Q: The target is a DUF1801 domain-containing protein from Kocuria.

Target sequence: MPMPKGIGAEDYSARLEPHQRPHLEALRDLSRRVAPHAREVLKWNQPTYVLDDNTTLGMLWNFKHHCSLRFTPEFFAPRQSRVAAAGEGYGAGFIKLPYDRPLPITLLESLMRDRLPDQGA

Starting nanobody, numbered sequentially along the chain: QVQLQESGGGLVQAGGSLRLSCAASGTLSNVLFRGWYRQAPGKEREFVATISSDGTLNYADSVKGRFTISRDNAKNTVYLQMNSLKPEDTAVYYCAVLTSVGDFKDYWGQGTQVTVSS

Co-folded model of the target and the binder:
Amino acid sequence: MPMPKGIGAEDYSARLEPHQRPHLEALRDLSRRVAPHAREVLKWNQPTYVLDDNTTLGMLWNFKHHCSLRFTPEFFAPRQSRVAAAGEGYGAGFIKLPYDRPLPITLLESLMRDRLPDQGA
Amino acid sequence: QVQLQESGGGLVQAGGSLRLSCAASGTLSNVLFRGWYRQAPGKEREFVATISSDGTLNYADSVKGRFTISRDNAKNTVYLQMNSLKPEDTAVYYCAVLTSVGDFKDYWGQGTQVTVSS
Repeated sequence: MPMPKGIGAEDYSARLEPHQRPHLEALRDLSRRVAPHAREVLKWNQPTYVLDDNTTLGMLWNFKHHCSLRFTPEFFAPRQSRVAAAGEGYGAGFIKLPYDRPLPITLLESLMRDRLPDQGA
Repeated sequence: QVQLQESGGGLVQAGGSLRLSCAASGTLSNVLFRGWYRQAPGKEREFVATISSDGTLNYADSVKGRFTISRDNAKNTVYLQMNSLKPEDTAVYYCAVLTSVGDFKDYWGQGTQVTVSS
């Protein structure tokens, strides 16, 4: 678990490129709104939202041309049809979110709420 | 418990090459990403390169075209070929793995020093 000192969560936004920042900040805001008691920590230098039971709501990933909201593959697999029906790209465990397209906030929120213990546990 | 062990670091002159290796001890299940990060003295740890489970590659702009990440799944090893090295590449290089066994779990090596002299 212990690893070399990396960036802190409070410094994450400052390291984003200007074109990435609006999407990643919106996703951080959404994550905090959905799970206001979750802790934001960095795993692999990526924002990760840890619920009270120490499980993960999701991870945010920032790539050069897109970001992603990532869940475990087991959780995400049965929900892929919902993502496809909304016209969004995806892979094993994640939704691909290009910076040059609007975020599908309603879809993303519904997926995050499915992950909350009160809705699926 | 899985442990990551880097090798291949050292001192090299600018313009030179090094190849880093990272072998995992034990069994890794549900690997999402393997990658390399680096940290220079007084700086934050920064992303270098990743390879996802489906083979997708991603590089930091500062190393693109000079560094190549690859893997050998049979040997449970990931590599970083570093060409055209610059003094700015001087750092401790860390191997990292992200898995999703039950939940997200990250693993980090202890690091290997790369020093590029001008």

A: All structures and outcomes here are computed, so each verdict reflects a predicted interface and not a laboratory measurement.

Q: What happens in round 1, with isoleucine in place of the binder's Leu57?

A: The design ranks about the same. Neither side chain makes a steady contact with the target from this CDR2 position, which probably explains why the change in branching matters so little. The starting design remains the reference.

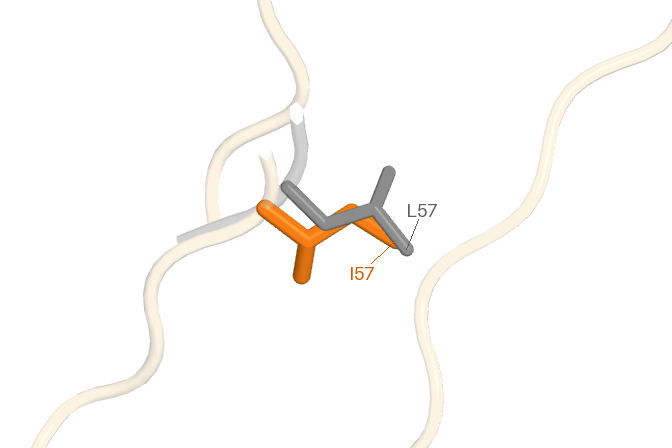
Isoleucine in place of Leu57, with the old side chain gray and the new one orange; target residues are blue in these close-ups, but none is near enough here. Each close-up shows one of several predicted models, with close polar atoms joined by dashes; the text follows the consensus of the predictions, so the two can differ.

Q: Round 2 puts valine in place of Ala96 and alanine in place of Ser100, both in CDR3. How does it fare?

A: It ranks lower, so the reference stands. Ala96 packs against the target's Trp44, whereas valine only grazes it. Ala100 settles against the target's Thr72, but the pose shifts and the binder's Tyr37 loses its hydrogen bond to the Trp44 backbone. Valine may be too bulky here, though the swaps are not separated.

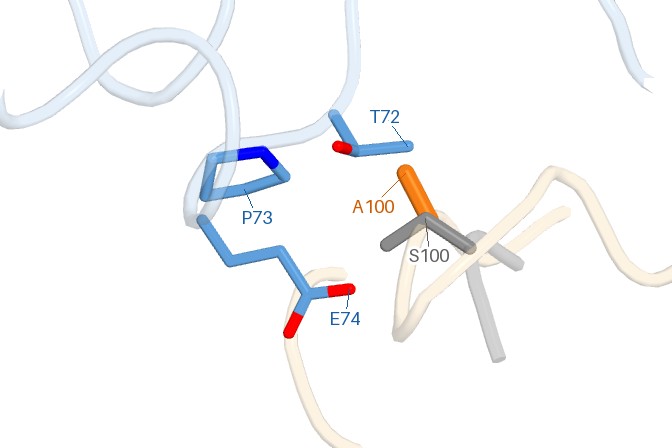
Alanine in place of Ser100, beside the target's Thr72, Pro73 and Glu74.

Q: And round 3, with threonine in place of Ser100?

A: Predicted affinity is essentially unchanged. Serine skims the target's Thr72, Pro73 and Glu74, while threonine, with its extra methyl group, packs on Pro73. Elsewhere the binder's Gln39 loses a hydrogen bond to the backbone of the target's Lys5. The swap is not kept.

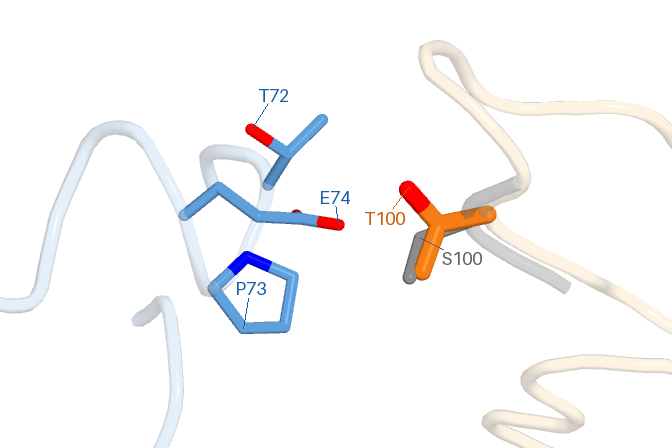
Threonine in place of Ser100, near the target's Thr72, Pro73 and Glu74.

Q: Round 4 has methionine in place of Phe33 in CDR1 and valine in place of Thr50 in CDR2. What follows?

A: The modelled interaction gets stronger, and this becomes the reference. Met33 keeps phenylalanine's contacts with the target's Trp44, Trp61 and Phe63, though not Arg70. Val50 trades a hydroxyl for a methyl and now reaches Trp61 as well as Trp44. A flexible side chain and a fully nonpolar one plausibly suit this aromatic patch, but neither can take the credit alone.

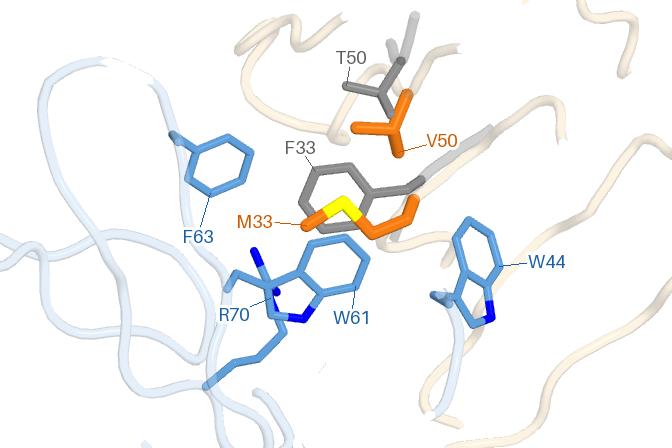
Methionine in place of Phe33 and valine in place of Thr50, with the target's Trp44, Trp61, Phe63 and Arg70.

Q: What about histidine in place of Asn30 and glutamine in place of Ser100, in round 5?

A: Predicted affinity decreases sharply, and both are dropped. In CDR1, His30 hydrogen-bonds to the target's Glu74, which asparagine hardly reaches. Gln100 bonds to the backbone of the target's Phe71 and keeps Pro73, but leaves Thr72. The pose shifts and some framework contacts go, so the new bonds may come at the expense of the wider fit.

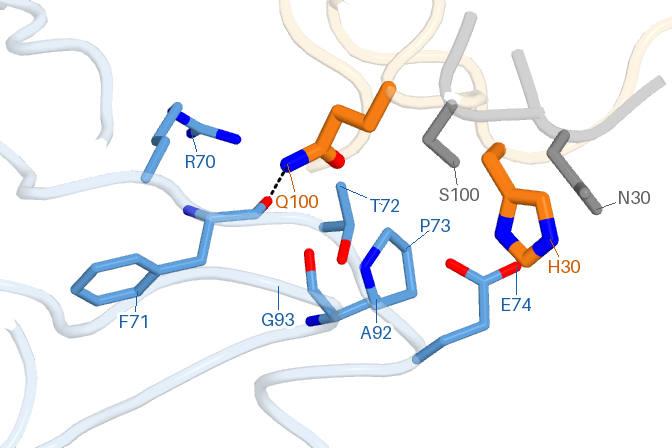
Glutamine in place of Ser100 and histidine in place of Asn30, near the target's Phe71, Thr72, Pro73 and Glu74.

Q: Round 6 tries tyrosine in place of Leu32 and valine in place of Phe104. Where does that rank?

A: Far below the reference. In CDR1, Tyr32 keeps leucine's contact with the target's Pro73 and adds Arg70 and a bond to the Phe71 backbone. In CDR3, however, Phe104 lies against the target's Thr56, Met59, Arg70, Phe71 and Thr72, and valine retains only Thr56, alongside a backbone hydrogen bond to Lys43. Losing the ring's broad packing is the likelier cause.

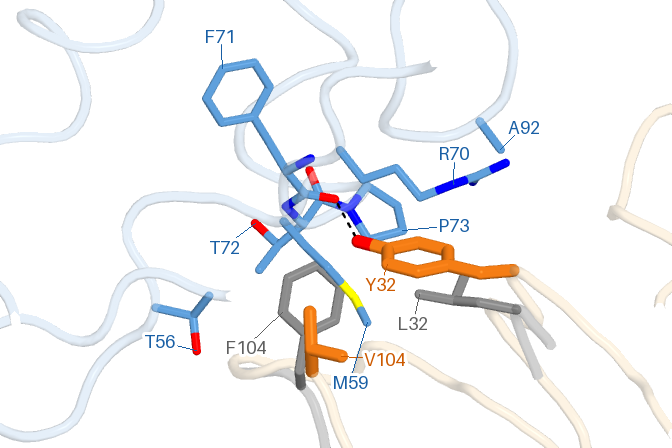
Valine in place of Phe104 and tyrosine in place of Leu32, with the target's Thr56, Met59 and Arg70 through Pro73.

Q: In round 7, what comes of serine in place of Val97 and isoleucine in place of Phe104?

A: The modelled interaction gets weaker. CDR3 position 97 only brushes the target's Trp44 with either residue. Ile104 behaves like valine, packing on the target's Thr56 and bonding through its backbone to Lys43. This suggests that a branched nonpolar side chain cannot replace the flat ring, although Ser97 may contribute.

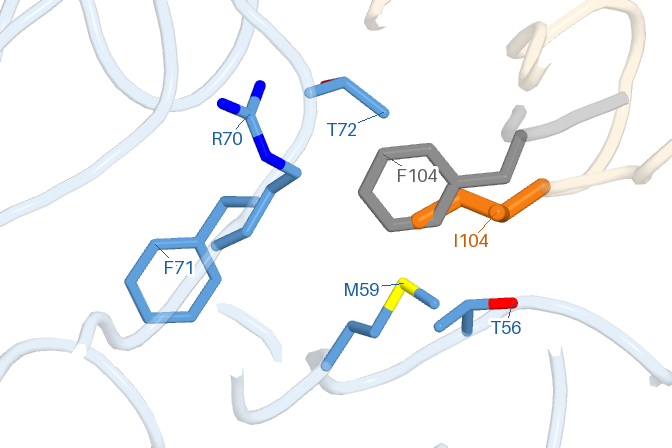
Isoleucine in place of Phe104, with the target's Thr56, Met59, Arg70, Phe71 and Thr72.

Q: Round 8 brings histidine in place of Arg34 and tryptophan in place of Phe104. What is the result?

A: This pair ranks lower. His34, in CDR1, loses arginine's faint contact with the target's Trp44. Trp104 holds the target's Thr56, Met59 and Thr72 but misses Arg70 and Phe71, and the pose shifts. The larger ring may not seat as phenylalanine does.

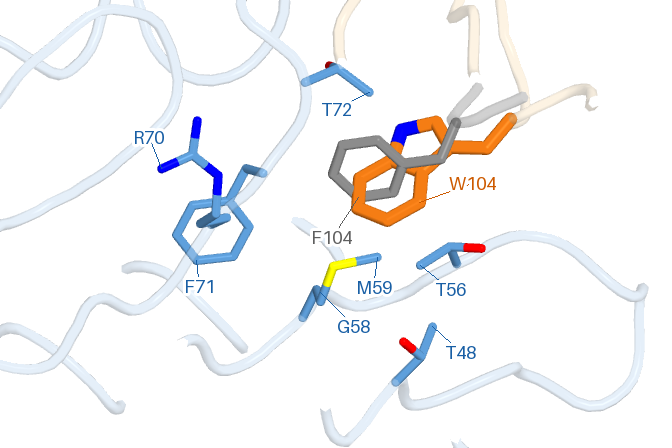
Tryptophan in place of Phe104, among target residues including Thr56, Met59, Arg70, Phe71 and Thr72.

Q: How does round 9 go, with asparagine in place of Gly35, aspartate in place of Gly102 and glycine in place of Phe104?

A: It ranks much lower, and the binder cannot be placed with confidence, so there are no new contacts to read. Glycine at 104 removes the ring altogether. The other swaps add side chains where glycines sit near the target's Trp44 and Thr72. Any of them could be responsible.

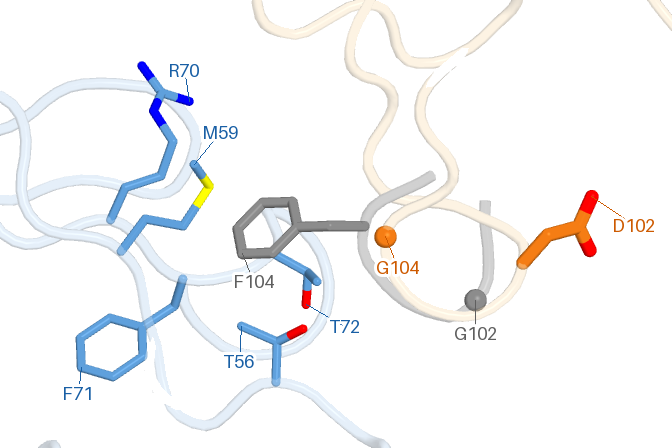
Glycine in place of Phe104 and aspartate in place of Gly102, laid onto the earlier pose beside the target's Thr56, Met59 and Arg70 through Thr72.

Q: Round 10 has phenylalanine in place of Met33, threonine in place of Val50 and aspartate in place of Ser53. What happens?

A: Predicted affinity decreases. Phe33 regains the target's Arg70, but Thr50 loses Trp61 and only grazes Trp44. Asp53, in CDR2, just brushes the target's Ala92, where serine has no steady partner. The result fits round 4, which this largely undoes, and Met33 and Val50 stay.

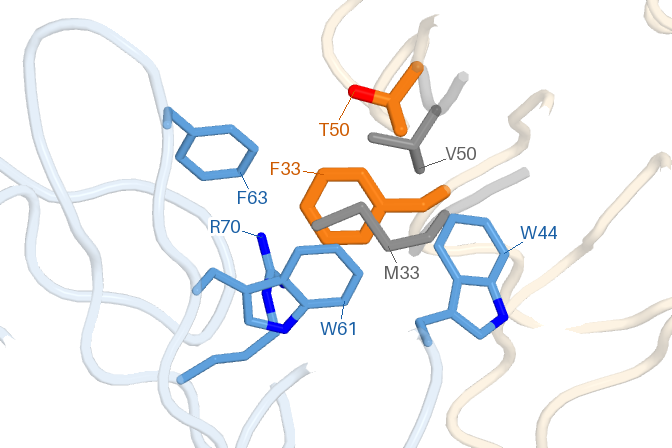
Phenylalanine in place of Met33 and threonine in place of Val50, with the target's Trp44, Trp61, Phe63 and Arg70.

Q: And lysine in place of Gly35 with tyrosine in place of Phe104, in round 11?

A: The design ranks far lower, with no reliable binding arrangement predicted. Lysine puts a long, charged side chain near the target's Trp44, and tyrosine adds a hydroxyl to a well-packed ring. Either might disrupt the fit. Gly35 changes in round 9 too, but so does Phe104, so the cause stays open.

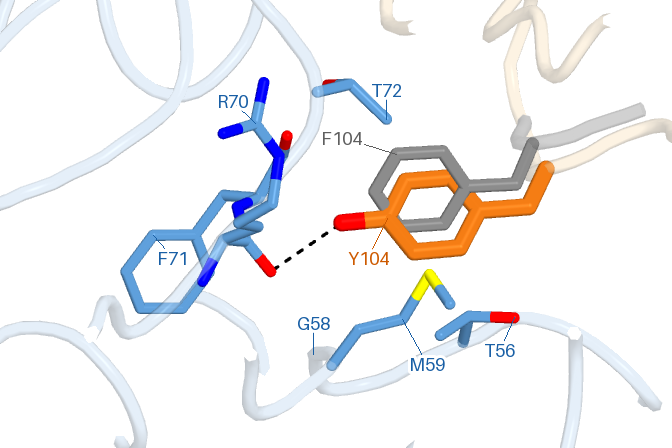
Tyrosine in place of Phe104, with the target's Thr56, Gly58, Met59 and Arg70 through Thr72.

Q: Round 12 uses serine in place of Thr56 and alanine in place of Ser100 on the binder. How does it compare?

A: It ranks higher and takes over as the reference. In CDR2, Ser56 keeps threonine's packing on the target's Phe63 and adds a hydrogen bond to His66, perhaps because its hydroxyl turns more freely without the methyl. Ala100 keeps the target's Thr72 and lets go of Pro73. The credit cannot be divided, but Ala100 is tolerated here, which adds suspicion to Val96 in round 2.

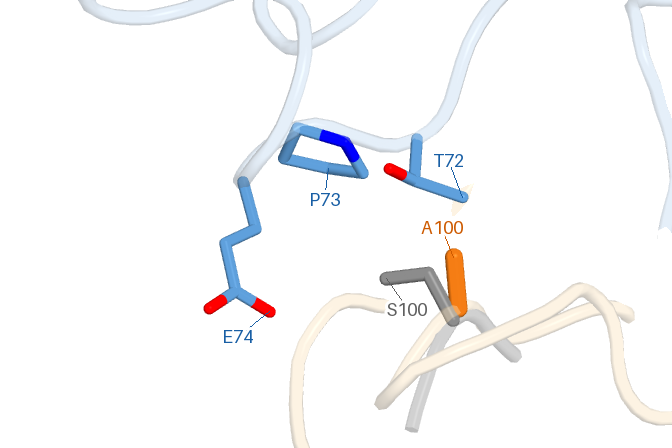
Alanine in place of Ser100, next to the target's Thr72, Pro73 and Glu74.

Q: What does serine in place of Asp106 do in round 13?

A: Predicted affinity increases, and Ser106 is carried forward. Both residues hydrogen-bond to the target's Trp44 from CDR3, so the direct contact does not explain the gain. A neutral group may be cheaper to strip of water beside that ring than a charged one. Elsewhere, the binder's Asn58 and Asp103 gain packing on the target's Phe63 and Thr56, respectively.

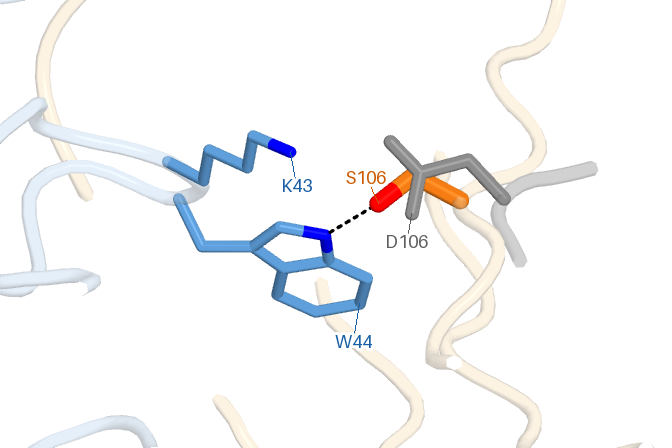
Serine in place of Asp106, beside the target's Lys43 and Trp44.

Q: Round 14 combines isoleucine in place of Leu57, proline in place of Ala100 and asparagine in place of Ser106. What is the outcome?

A: The modelled interaction gets stronger, and all three enter the reference. Ile57, like leucine, only skims the target's Phe63 and Lys64. Pro100 packs on the target's Pro73 instead of Thr72 and may stiffen CDR3. Asn106 stays neutral, keeps the bond to the target's Trp44 and also packs against it. Since Ile57 makes no difference in round 1, the CDR3 swaps are the likelier contributors.

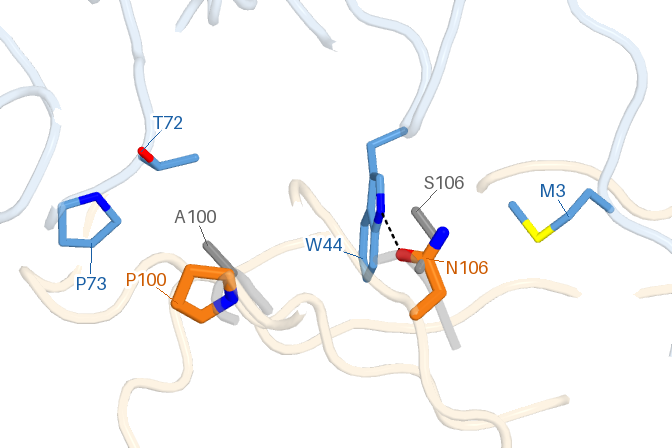
Asparagine in place of Ser106 and proline in place of Ala100, with the target's Met3, Trp44, Thr72 and Pro73.

Q: Round 15 places lysine in place of Val97. How does that rank?

A: Much lower. Both side chains hardly reach the target's Trp44, so the effect looks indirect. The binder's Leu32, Met33 and Asn58 lose contacts with the target's Pro73, Arg70 and Asn62, respectively. Valine may support the shape of CDR3 in a way that lysine, and perhaps serine in round 7, cannot.

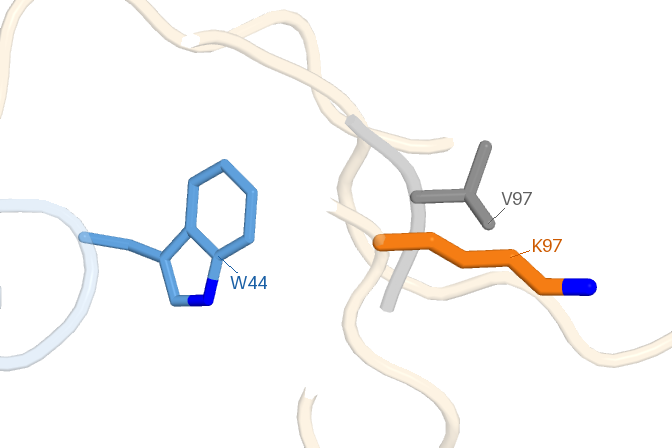
Lysine in place of Val97, near the target's Trp44.

Q: What about round 16, with alanine in place of Asp54 and tryptophan in place of Leu98?

A: Predicted affinity decreases steeply, and no trustworthy pose emerges. In the reference, Asp54 in CDR2 rests on the target's Phe94, and Leu98 in CDR3 on its Trp44. Alanine may fall short of the former or tryptophan may crowd the latter.

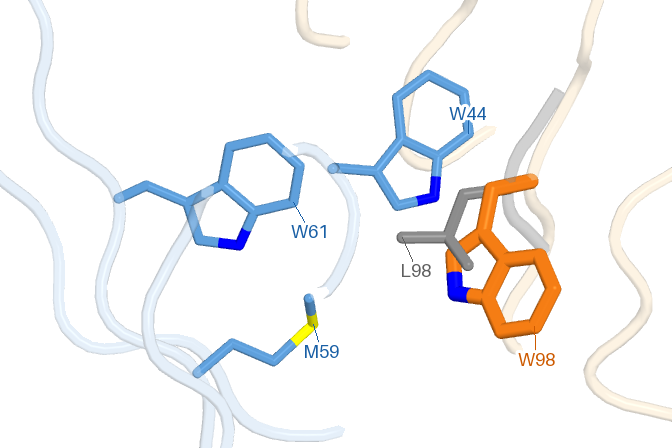
Tryptophan in place of Leu98, laid onto the earlier pose with the target's Trp44, Met59 and Trp61.

Q: Round 17 has lysine in place of Arg34, glutamate in place of Ser52 and tryptophan in place of Asn106. What follows?

A: The modelled interaction gets far weaker. Lys34, like arginine, just grazes the target's Trp44. Glu52, in CDR2, goes beyond serine's light touch to pack on the target's Phe63 and Phe94 and form a salt bridge with Arg70. Trp106 spreads over the target's Met3, Lys43, Trp44, Met59 and Trp61 but gives up the hydrogen bond. The binder's Leu98 loses Trp44 and its Met33 loses Arg70, so the larger side chains may be displacing useful contacts.

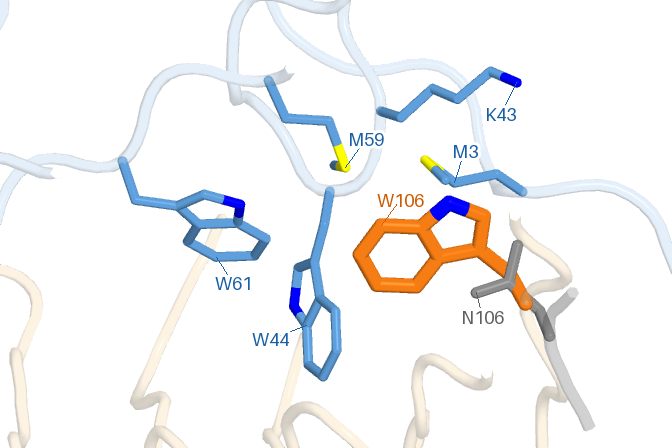
Tryptophan in place of Asn106, with the target's Met3, Lys43, Trp44, Met59 and Trp61.

Q: In round 18, what comes of phenylalanine in place of Met33, threonine in place of Ser56 and aspartate in place of Asn106?

A: The design ranks far below the reference. Phe33 keeps the target's Trp61 and trades Arg70 for Trp44 and Met59. The binder's Thr56 still packs on the target's Phe63 but lacks the hydrogen bond to His66. Asp106 bonds to Trp44 without packing on it, and brings back the charge.

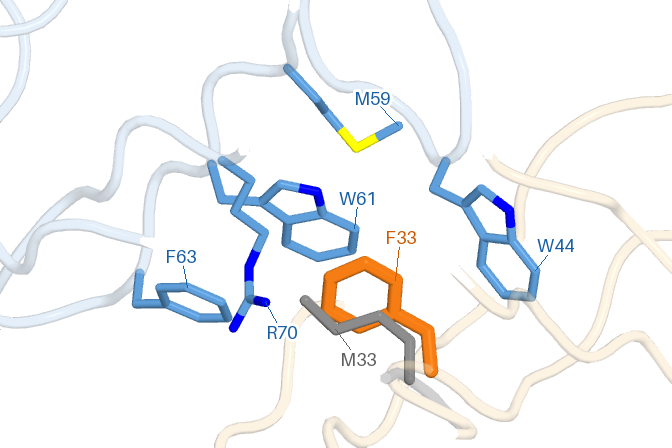
Phenylalanine in place of Met33, with the target's Trp44, Met59, Trp61, Phe63 and Arg70.

Q: And round 19, with threonine in place of Ser56 and aspartate in place of Asn106?

A: It ranks lower, so the reference holds. The binder's Thr56 packs on the target's Phe63 and His66, again without the hydrogen bond. Asp106 keeps both kinds of contact with Trp44, so any cost there probably lies in its charge. The drop is smaller than in round 18, which differs only by Phe33, and that supports methionine at this position.

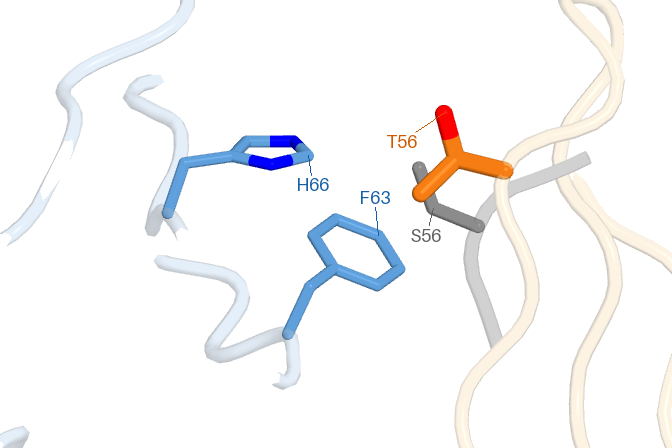
Threonine in place of Ser56, beside the target's Phe63 and His66.

Q: Which design is best overall?

A: The one from round 14, which carries Met33, Val50, Ser56, Ile57, Pro100 and Asn106. It ranks far higher than the start, and its interface is predicted with confidence.

Its sequence: QVQLQESGGGLVQAGGSLRLSCAASGTLSNVLMRGWYRQAPGKEREFVAVISSDGSINYADSVKGRFTISRDNAKNTVYLQMNSLKPEDTAVYYCAVLTPVGDFKNYWGQGTQVTVSS

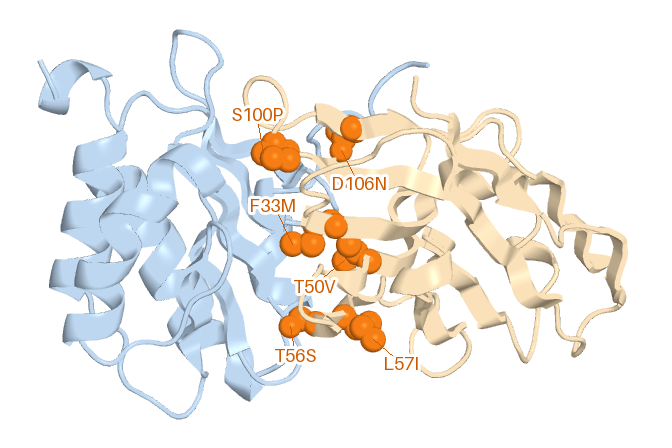
The whole final complex, with the target pale blue, the binder pale orange and the side chains that differ from the start as orange spheres.

Q: What does this target want from a binder?

A: The predictions favor close, uncharged company for the target's Trp44, supplied by the binder's Tyr37, Phe47, Val50, Ala96, Leu98 and Asn106. Position 106 does best with a small, neutral hydrogen-bonding side chain. Flexible Met33 and nonpolar Val50 cover the target's Trp61, while the binder's Ser56 packs on the target's Phe63 and bonds to His66.

They also favor phenylalanine at 104, against the target's Thr56, Met59 and Arg70 through Thr72. Every design replacing it ranks lower, though each has other swaps too. A compact residue such as proline suits position 100, by the target's Pro73. The binder's Asn58, Asp103 and Trp108, never varied, hold the target's Asn62, Thr56 and N-terminal stretch, respectively.

The clearest things to avoid are lysine at 97, aspartate at 106 and phenylalanine at 33. Added bulk at 35, 96 or 98 is suspect on less direct evidence. New hydrogen bonds or salt bridges do not ensure higher predicted affinity when existing contacts are lost along the way.